Mutations in a nanobody against the UPF0102 protein BHV63_08070

Target, BHV63_08070 from Rikenellaceae (possibly a single domain): MSRTGELGAAGEELAVAWLRAHGFIIMDRNWRMGRYELDIVAARGDRVHFVEVKLRREGGLTRPEEAMTPAKGRALLRAANCYIETCGVMLDCQIDLIAVEYAPDGSTEVRYVPDAVTLRW

Starting nanobody: QVQLVESGGGLVQAGGSLRLSCTASGRTSSIGTVAWFRQAPGKERDRVSAILFSVDYTWYHDSVKGRFTISRDNAKNTVYLQMNSLKPEDTAVYYCAARLRSRYLDLGGTVYWGQGTQVTVSS

Predicted structure:
Amino acid sequence: MSRTGELGAAGEELAVAWLRAHGFIIMDRNWRMGRYELDIVAARGDRVHFVEVKLRREGGLTRPEEAMTPAKGRALLRAANCYIETCGVMLDCQIDLIAVEYAPDGSTEVRYVPDAVTLRW
Amino acid sequence: QVQLVESGGGLVQAGGSLRLSCTASGRTSSIGTVAWFRQAPGKERDRVSAILFSVDYTWYHDSVKGRFTISRDNAKNTVYLQMNSLKPEDTAVYYCAARLRSRYLDLGGTVYWGQGTQVTVSS
């Protein structure tokens, strides 16, 4: 696995750990169907959450919503709908973002942004 | 295609218990989620509880949490709703619903419903 792939895998593990620590049950990871991809699918309360994981090496404070381009948001919405159909989900859904920041000293920070893309049913 | 048949409804005094059953036939191996809904007169149909089969995730509406328990028996293709400490406000027609998994996305969001079973809780 390349160095970039190792950092990506480590970042996803931090996101999963954060979700579990906050009461989420992980349903799927790195789900794929055709061109559709979802990083993490998790459940908590009355909702299924499609969680996009974004890695950042700098301490920039760009709002996560600003990093979610309209094109990326639409792609995630289509992937979420595909998941709902193929896995038979019958709970409300939302799309969230987790940003994982790597500091130069090797420390990490996890930020959770709920409802980063509006879902339409 | 899936058919769902509810049973176990009836009349009960407040504080009592009922166990609802939802028995599925047909393409039962493709079921992804089963949920219980209820509809009181003049109200919209509300989701009461759900079970997602992939990881057996269970969910309960706040109004029934701690009193109702959803469970399943795969050998019998049956999902149960155990309803304890019943209150008059639990009076409603209870429906089970199932949503199937689809491998090809050609079966768009169809939810299969049972015919419903009446639950009446008297004070």
């Amino acid at each position: 696995m390349s160095r970039t792939g190792e950092l990506g895998a480590a970042g996803e593990e931090l996101a999963v750990a954060w979700l579990r620590a906050h009461g989420f049950i992980i349903m799927d990871r790195n789900w794929r169907m055709g061109r559709y991809e979802l990083d993490i699918v998790a459940a908590r309360g009355d909702r299924v959450h499609f969680v996009e994981v974004k890695l950042r090496r700098e301490g920039g404070l760009t709002r996560p919503e600003e990093a979610m381009t309209p094109a990326k948001g639409r792609a995630l919405l289509r992937a979420a709908n595909c998941y709902i159909e193929t896995c038979g989900v019958m709970l409300d859904c939302q799309i969230d973002l987790i940003a994982v920041e790597y500091a130069p000293d090797g420390s990490t920070e996890v930020r959770y942004v709920p409802d980063a893309v509006t879902l339409r049913w | 295609q899936v058919q769902l048949v509810e049973s176990g409804g009836g009349l009960v005094q407040a504080g009592g218990s009922l166990r609802l059953s939802c028995t599925a036939s047909g393409r039962t191996s493709s079921i992804g989620t089963v949920a219980w809904f209820r509809q009181a007169p003049g109200k919209e149909r509300d989701r009461v509880s759900a079970i997602l089969f992939s990881v057996d995730y269970t969910w309960y509406h706040d109004s029934v949490k701690g009193r109702f328990t959803i469970s399943r028996d795969n050998a019998k293709n049956t999902v149960y709703l155990q309803m304890n400490s019943l209150k008059p406000e639990d009076t409603a027609v209870y429906y089970c619903a199932a949503r199937l998994r689809s491998r090809y996305l050609d079966l768009g969001g169809t939810v299969y419903w049972g015919q419903g079973t009446q639950v009446t809780v008297s004070s």

The target site comprised a helical segment (Ile84 to Cys87), the following loop (Gly88 to Leu91), and a neighbouring patch of strand and loop around Ile25, Met27 and Ala43 to Asp46. The binder met the helix and its loop mainly through CDR1 and CDR3, and the patch through CDR2. Residues are numbered sequentially along each chain, not by an antibody scheme.

All structures and binding effects below are computed estimates, not measurements. Each design was compared with its parent, the best design up to that point.

Design 1. When R99K was introduced into CDR3, predicted binding improved. Binder Arg99 had packed against target Gly88 and Met90 and hydrogen-bonded to the Val89 backbone. Lys99 kept these contacts, added packing on Val89 and formed a salt bridge with target Glu85. The new charge pair probably outweighed the loss of a backbone hydrogen bond between binder Ser102 and target Thr86. This design became the parent.

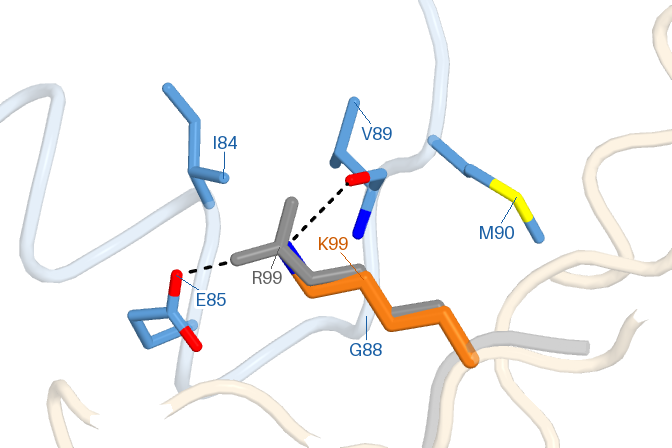
R99K beside target Glu85, Gly88, Val89 and Met90, with the old side chain in gray, the new one in orange and target residues in blue. Only one of the repeated predictions is pictured each time, with dashes for its possible hydrogen bonds; a bond that most other predictions lack is treated as absent in the text.

Design 2. With V55S, D106T and G109Y, the binder was predicted to bind far less strongly, and no reliable complex emerged. In CDR2, Val55 had rested on target Met27, a nonpolar contact less suited to serine. In CDR3, Gly109 had made a backbone hydrogen bond to target Glu85, which a bulky tyrosine might disturb, while Asp106 had no steady partner. The individual effects could not be separated, and the parent was retained.

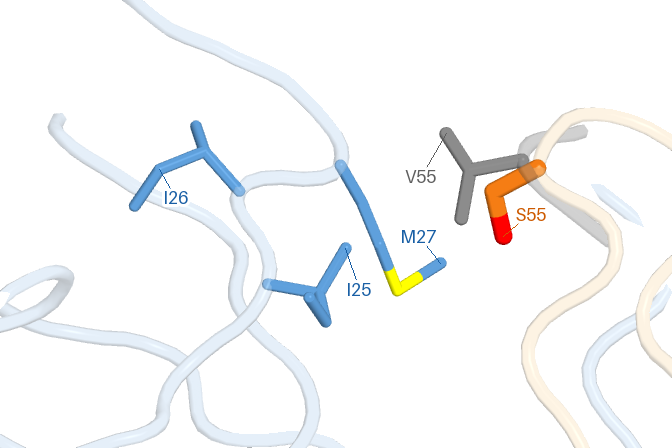
V55S, overlaid on the parent's pose, near target Ile25, Ile26 and Met27.

Design 3. For G32W, Y57F and A98S together, the prediction was much worse, with no dependable placement on the target. Binder Gly32 (CDR1) had only grazed target Cys87 and Gly88, and Ala98 (CDR3) had brushed Met90. Tyr57 (CDR2) had packed against target Ile25, Ala43, Arg44 and Leu91 and hydrogen-bonded to the Gly45 backbone. Phenylalanine keeps the ring but lacks the hydroxyl, although the added bulk at position 32 could equally have been responsible. None was kept.

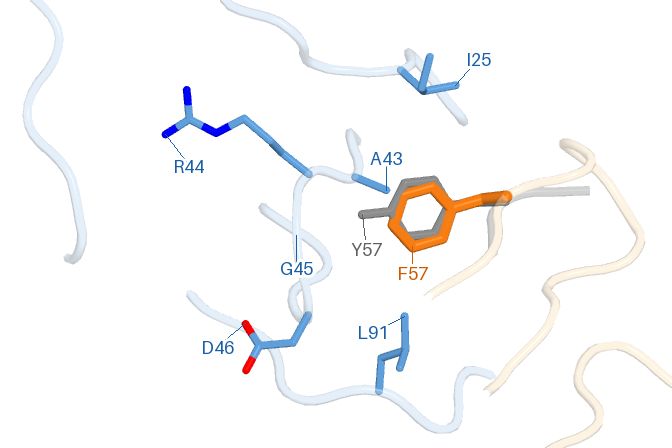
Y57F, overlaid on the parent's pose, among target Ile25, Ala43 to Asp46 and Leu91.

Design 4. Introducing Y57R alone sharply weakened predicted binding and left the pose uncertain. A flexible, charged arginine was probably a poor substitute for a flat ring against target Ile25, Ala43 and Leu91, and it may also have been repelled by target Arg44. Tyr57 was retained.

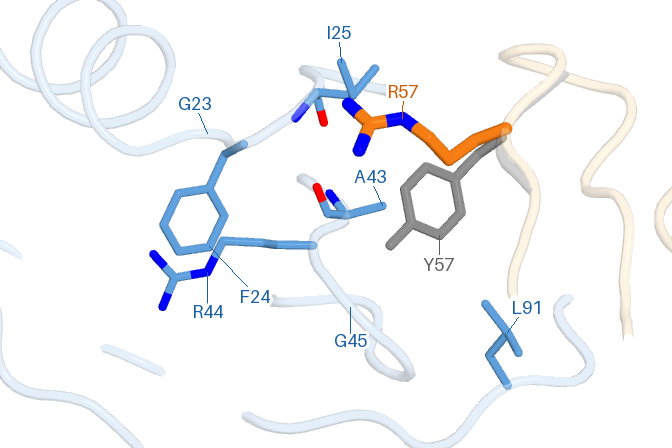
Y57R, overlaid on the parent's pose, near target Ile25, Ala43, Arg44 and Leu91.

Design 5. Carrying T33W in CDR1, the binder was expected to bind much less strongly and could not be placed with confidence. Thr33 had hydrogen-bonded to the backbone of target Gly88 and Met90, packed on Met90, and made a backbone-to-backbone bond with Gly88. Tryptophan lacks threonine's hydroxyl and was probably too large to sit so close to the target's main chain. The mutation was dropped.

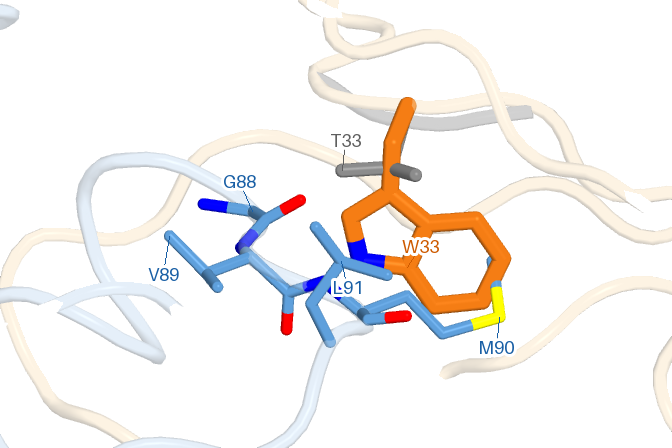
T33W, overlaid on the parent's pose, beside target Gly88 to Leu91.

Design 6. The computed verdict on G32Y was far worse, with no trustworthy binding mode. The slight contact of binder Gly32 with target Cys87 and Gly88 evidently did not signal usable space. A ring there may have crowded the target or displaced the adjacent binder Thr33. The parent stood.

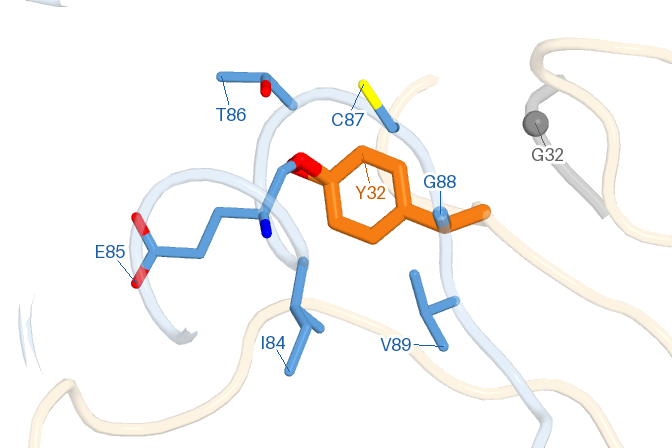
G32Y near target Ile84 to Val89.

Design 7. When Y57S, L107I and G109S were introduced, predicted binding fell steeply and no pose was well supported. Serine has a hydroxyl but is too short to reproduce the packing of binder Tyr57, making this a plausible cause. Replacing Gly109 might also have disturbed its backbone bond to target Glu85, whereas Leu107 in CDR3 had no consistent contact. All three were discarded.

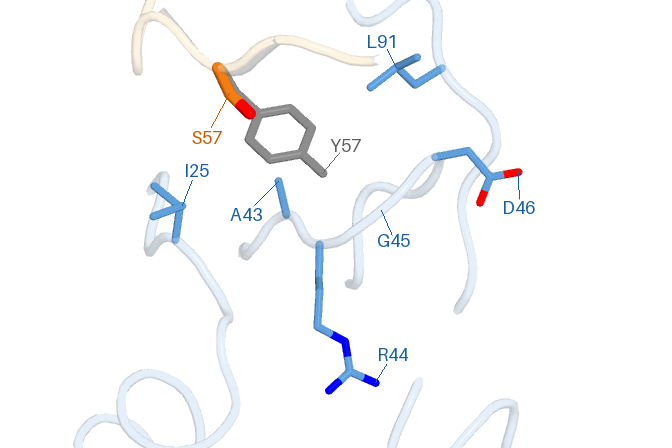
Y57S, overlaid on the parent's pose, near target Ile25, Ala43 to Asp46 and Leu91.

Design 8. With G32R, the binder was predicted to bind far less strongly, again without a reliable pose. An aromatic and a charged side chain had now each been unfavourable alone at binder position 32. This suggested a lack of room beside target Cys87 and Gly88, or a CDR1 conformation that needed glycine. Gly32 was retained.

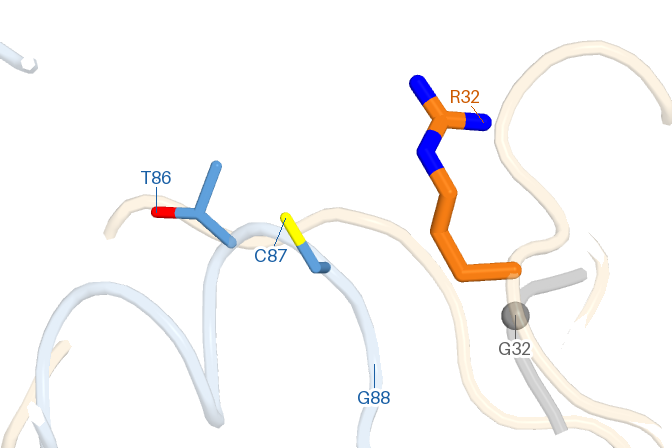
G32R beside target Thr86, Cys87 and Gly88.

Design 9. The combination of T33I, R101W and Y104L was modelled as much worse, leaving the binder's position unresolved. Isoleucine is branched like threonine but has no hydroxyl to offer the target backbone at Gly88 and Met90. In CDR3, Arg101 had packed on target Thr86 and Cys87, and Tyr104 had no steady contact. A loss at position 33 would agree with design 5, but was not isolated here. The parent was unchanged.

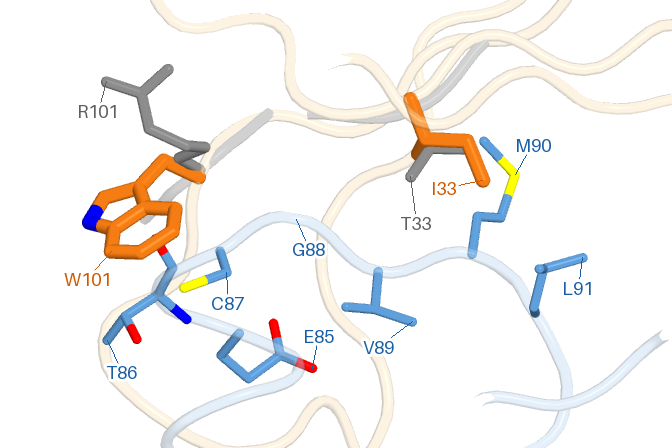
R101W and T33I, overlaid on the parent's pose, along target Glu85 to Leu91.

Design 10. Introducing D106R into CDR3 left predicted binding about the same. Neither aspartate nor arginine contacted the target consistently, which probably explained why reversing the charge mattered so little. The mutation was not carried forward.

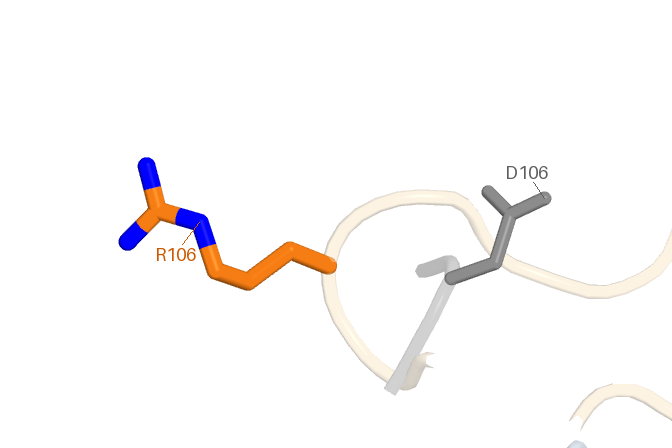
D106R, with the parent overlaid on the new pose and no target residue close enough to draw.

Design 11. With L100W in CDR3, the binder was predicted to bind far more strongly. Both Leu100 and Trp100 only grazed target Glu85 and Gly88, so the contacts did not explain the gain. The larger ring may have steadied the binder's own loop, but this remained conjecture. This design became the parent.

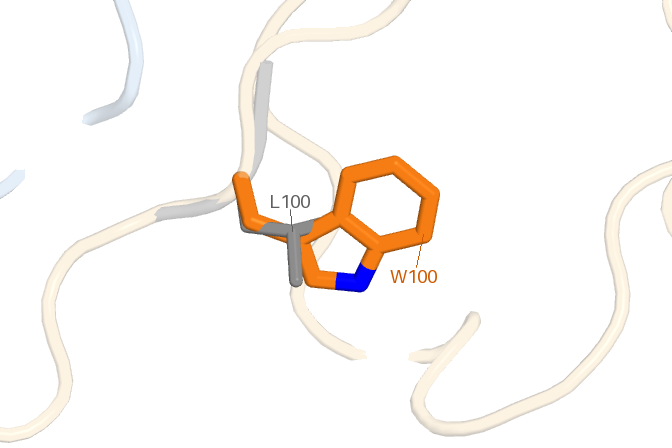
L100W, with no target residue close enough to draw.

Design 12. In a word, the prediction for W59H in CDR2 was neutral. Binder Trp59 had packed on target Gly45 and Asp46, whereas His59 packed on Asp46 and Leu91. A smaller, more polar ring apparently served about as well at this partly polar surface. The parent kept Trp59.

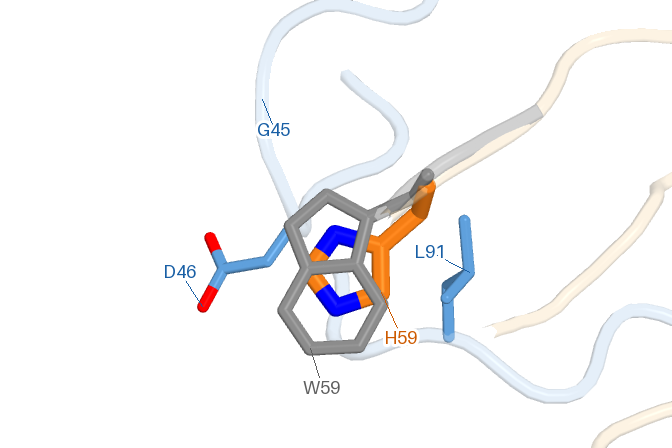
W59H near target Gly45, Asp46 and Leu91.

Design 13. When R101G was introduced, modelled binding stayed roughly level. The packing of binder Arg101 on target Thr86 and Cys87 gave way to faint contacts along Glu85 to Gly88. The arginine side chain therefore seemed to contribute little overall, despite lying at the interface. The mutation was not adopted.

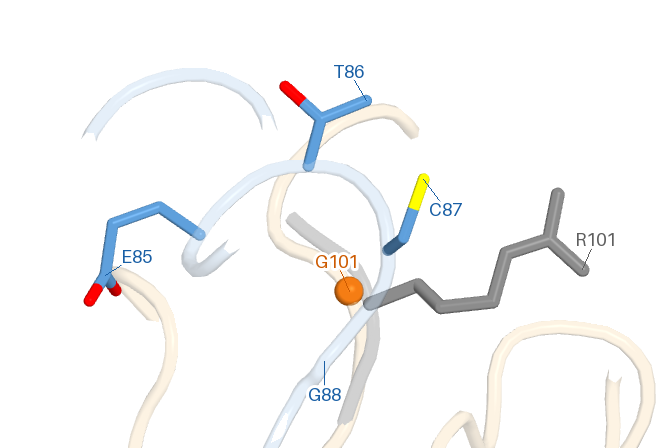
R101G beside target Glu85 to Gly88.

Design 14. Carrying Y57D, the binder was expected to bind much less strongly, and its pose changed. Asp57 packed on target Arg44 and formed a salt bridge with it, but the contacts with Ile25, Ala43, Leu91 and the Gly45 backbone were gone. Since either charge was unfavourable here, the site appeared to depend more on the ring's packing than on charge pairing. Tyr57 remained.

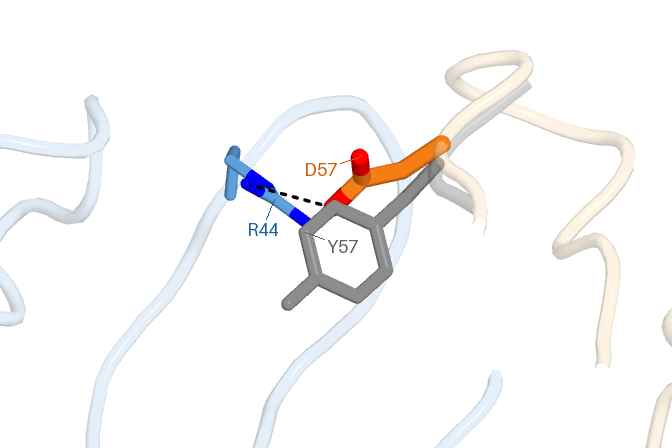
Y57D and target Arg44, with the parent overlaid on the new pose.

Design 15. Taken together, L52I, S102A and G108K were predicted to be better. In CDR2, Ile52 kept leucine's nonpolar packing on target Met27 and Leu91. In CDR3, Ala102 preserved the backbone-to-backbone hydrogen bond with target Glu85 and added packing against that residue. Gly108 had lightly touched Glu85, while Lys108 had no steady target contact. The extra packing may have helped, but no single mutation could be credited. All three were kept.

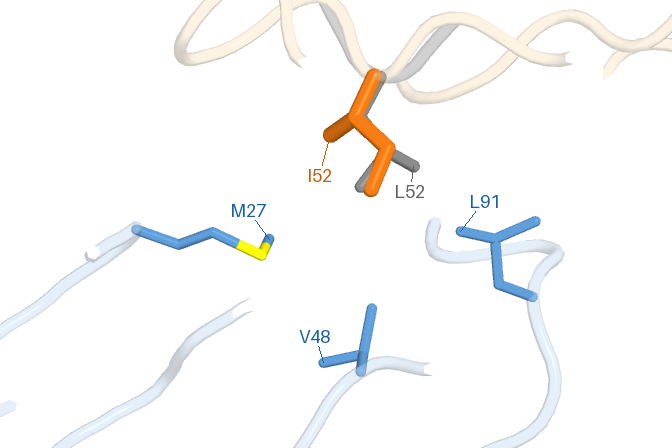
L52I near target Met27, Val48 and Leu91.

Design 15 was the best overall, combining L52I, R99K, L100W, S102A and G108K. Its modelled interface was confident, and it was predicted to bind far better than the starting nanobody.

Final sequence: QVQLVESGGGLVQAGGSLRLSCTASGRTSSIGTVAWFRQAPGKERDRVSAIIFSVDYTWYHDSVKGRFTISRDNAKNTVYLQMNSLKPEDTAVYYCAAKWRARYLDLKGTVYWGQGTQVTVSS

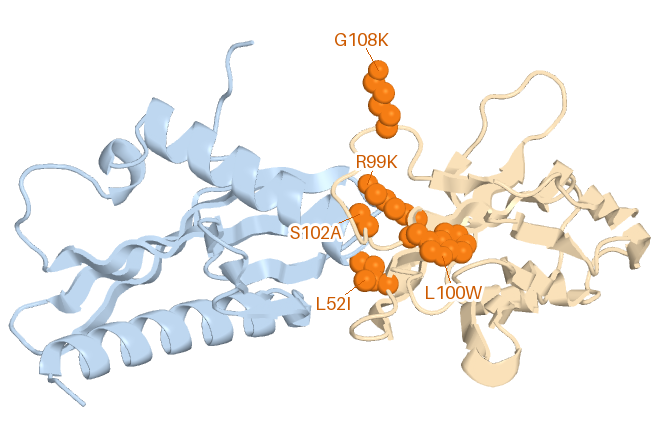
The final complex, with the target in pale blue, the binder in pale orange and side chains that differ from the start as orange spheres.

Overall, the predictions favoured a binder that gripped the target's Gly88 to Leu91 loop through hydrogen bonds to its backbone and close packing. Binder position 33 suited a small hydroxyl-bearing threonine, with glycine beside it at 32. Position 99 suited a lysine that reached both the target loop and Glu85. Nonpolar binder residues covered target Met90 (Ala97, Val111) and Met27 (Ile52, Val55), although their individual contributions were not isolated. Position 57 favoured tyrosine, packed against target Ile25, Ala43 and Arg44 and bonded to the Gly45 backbone. Tryptophan was strongly preferred to leucine at 100, for reasons the contacts did not reveal, while positions 59, 101 and 106 tolerated the single mutations tried. The changes to avoid, according to the predictions, were large side chains at binder positions 32 and 33 and a charge of either sign at 57.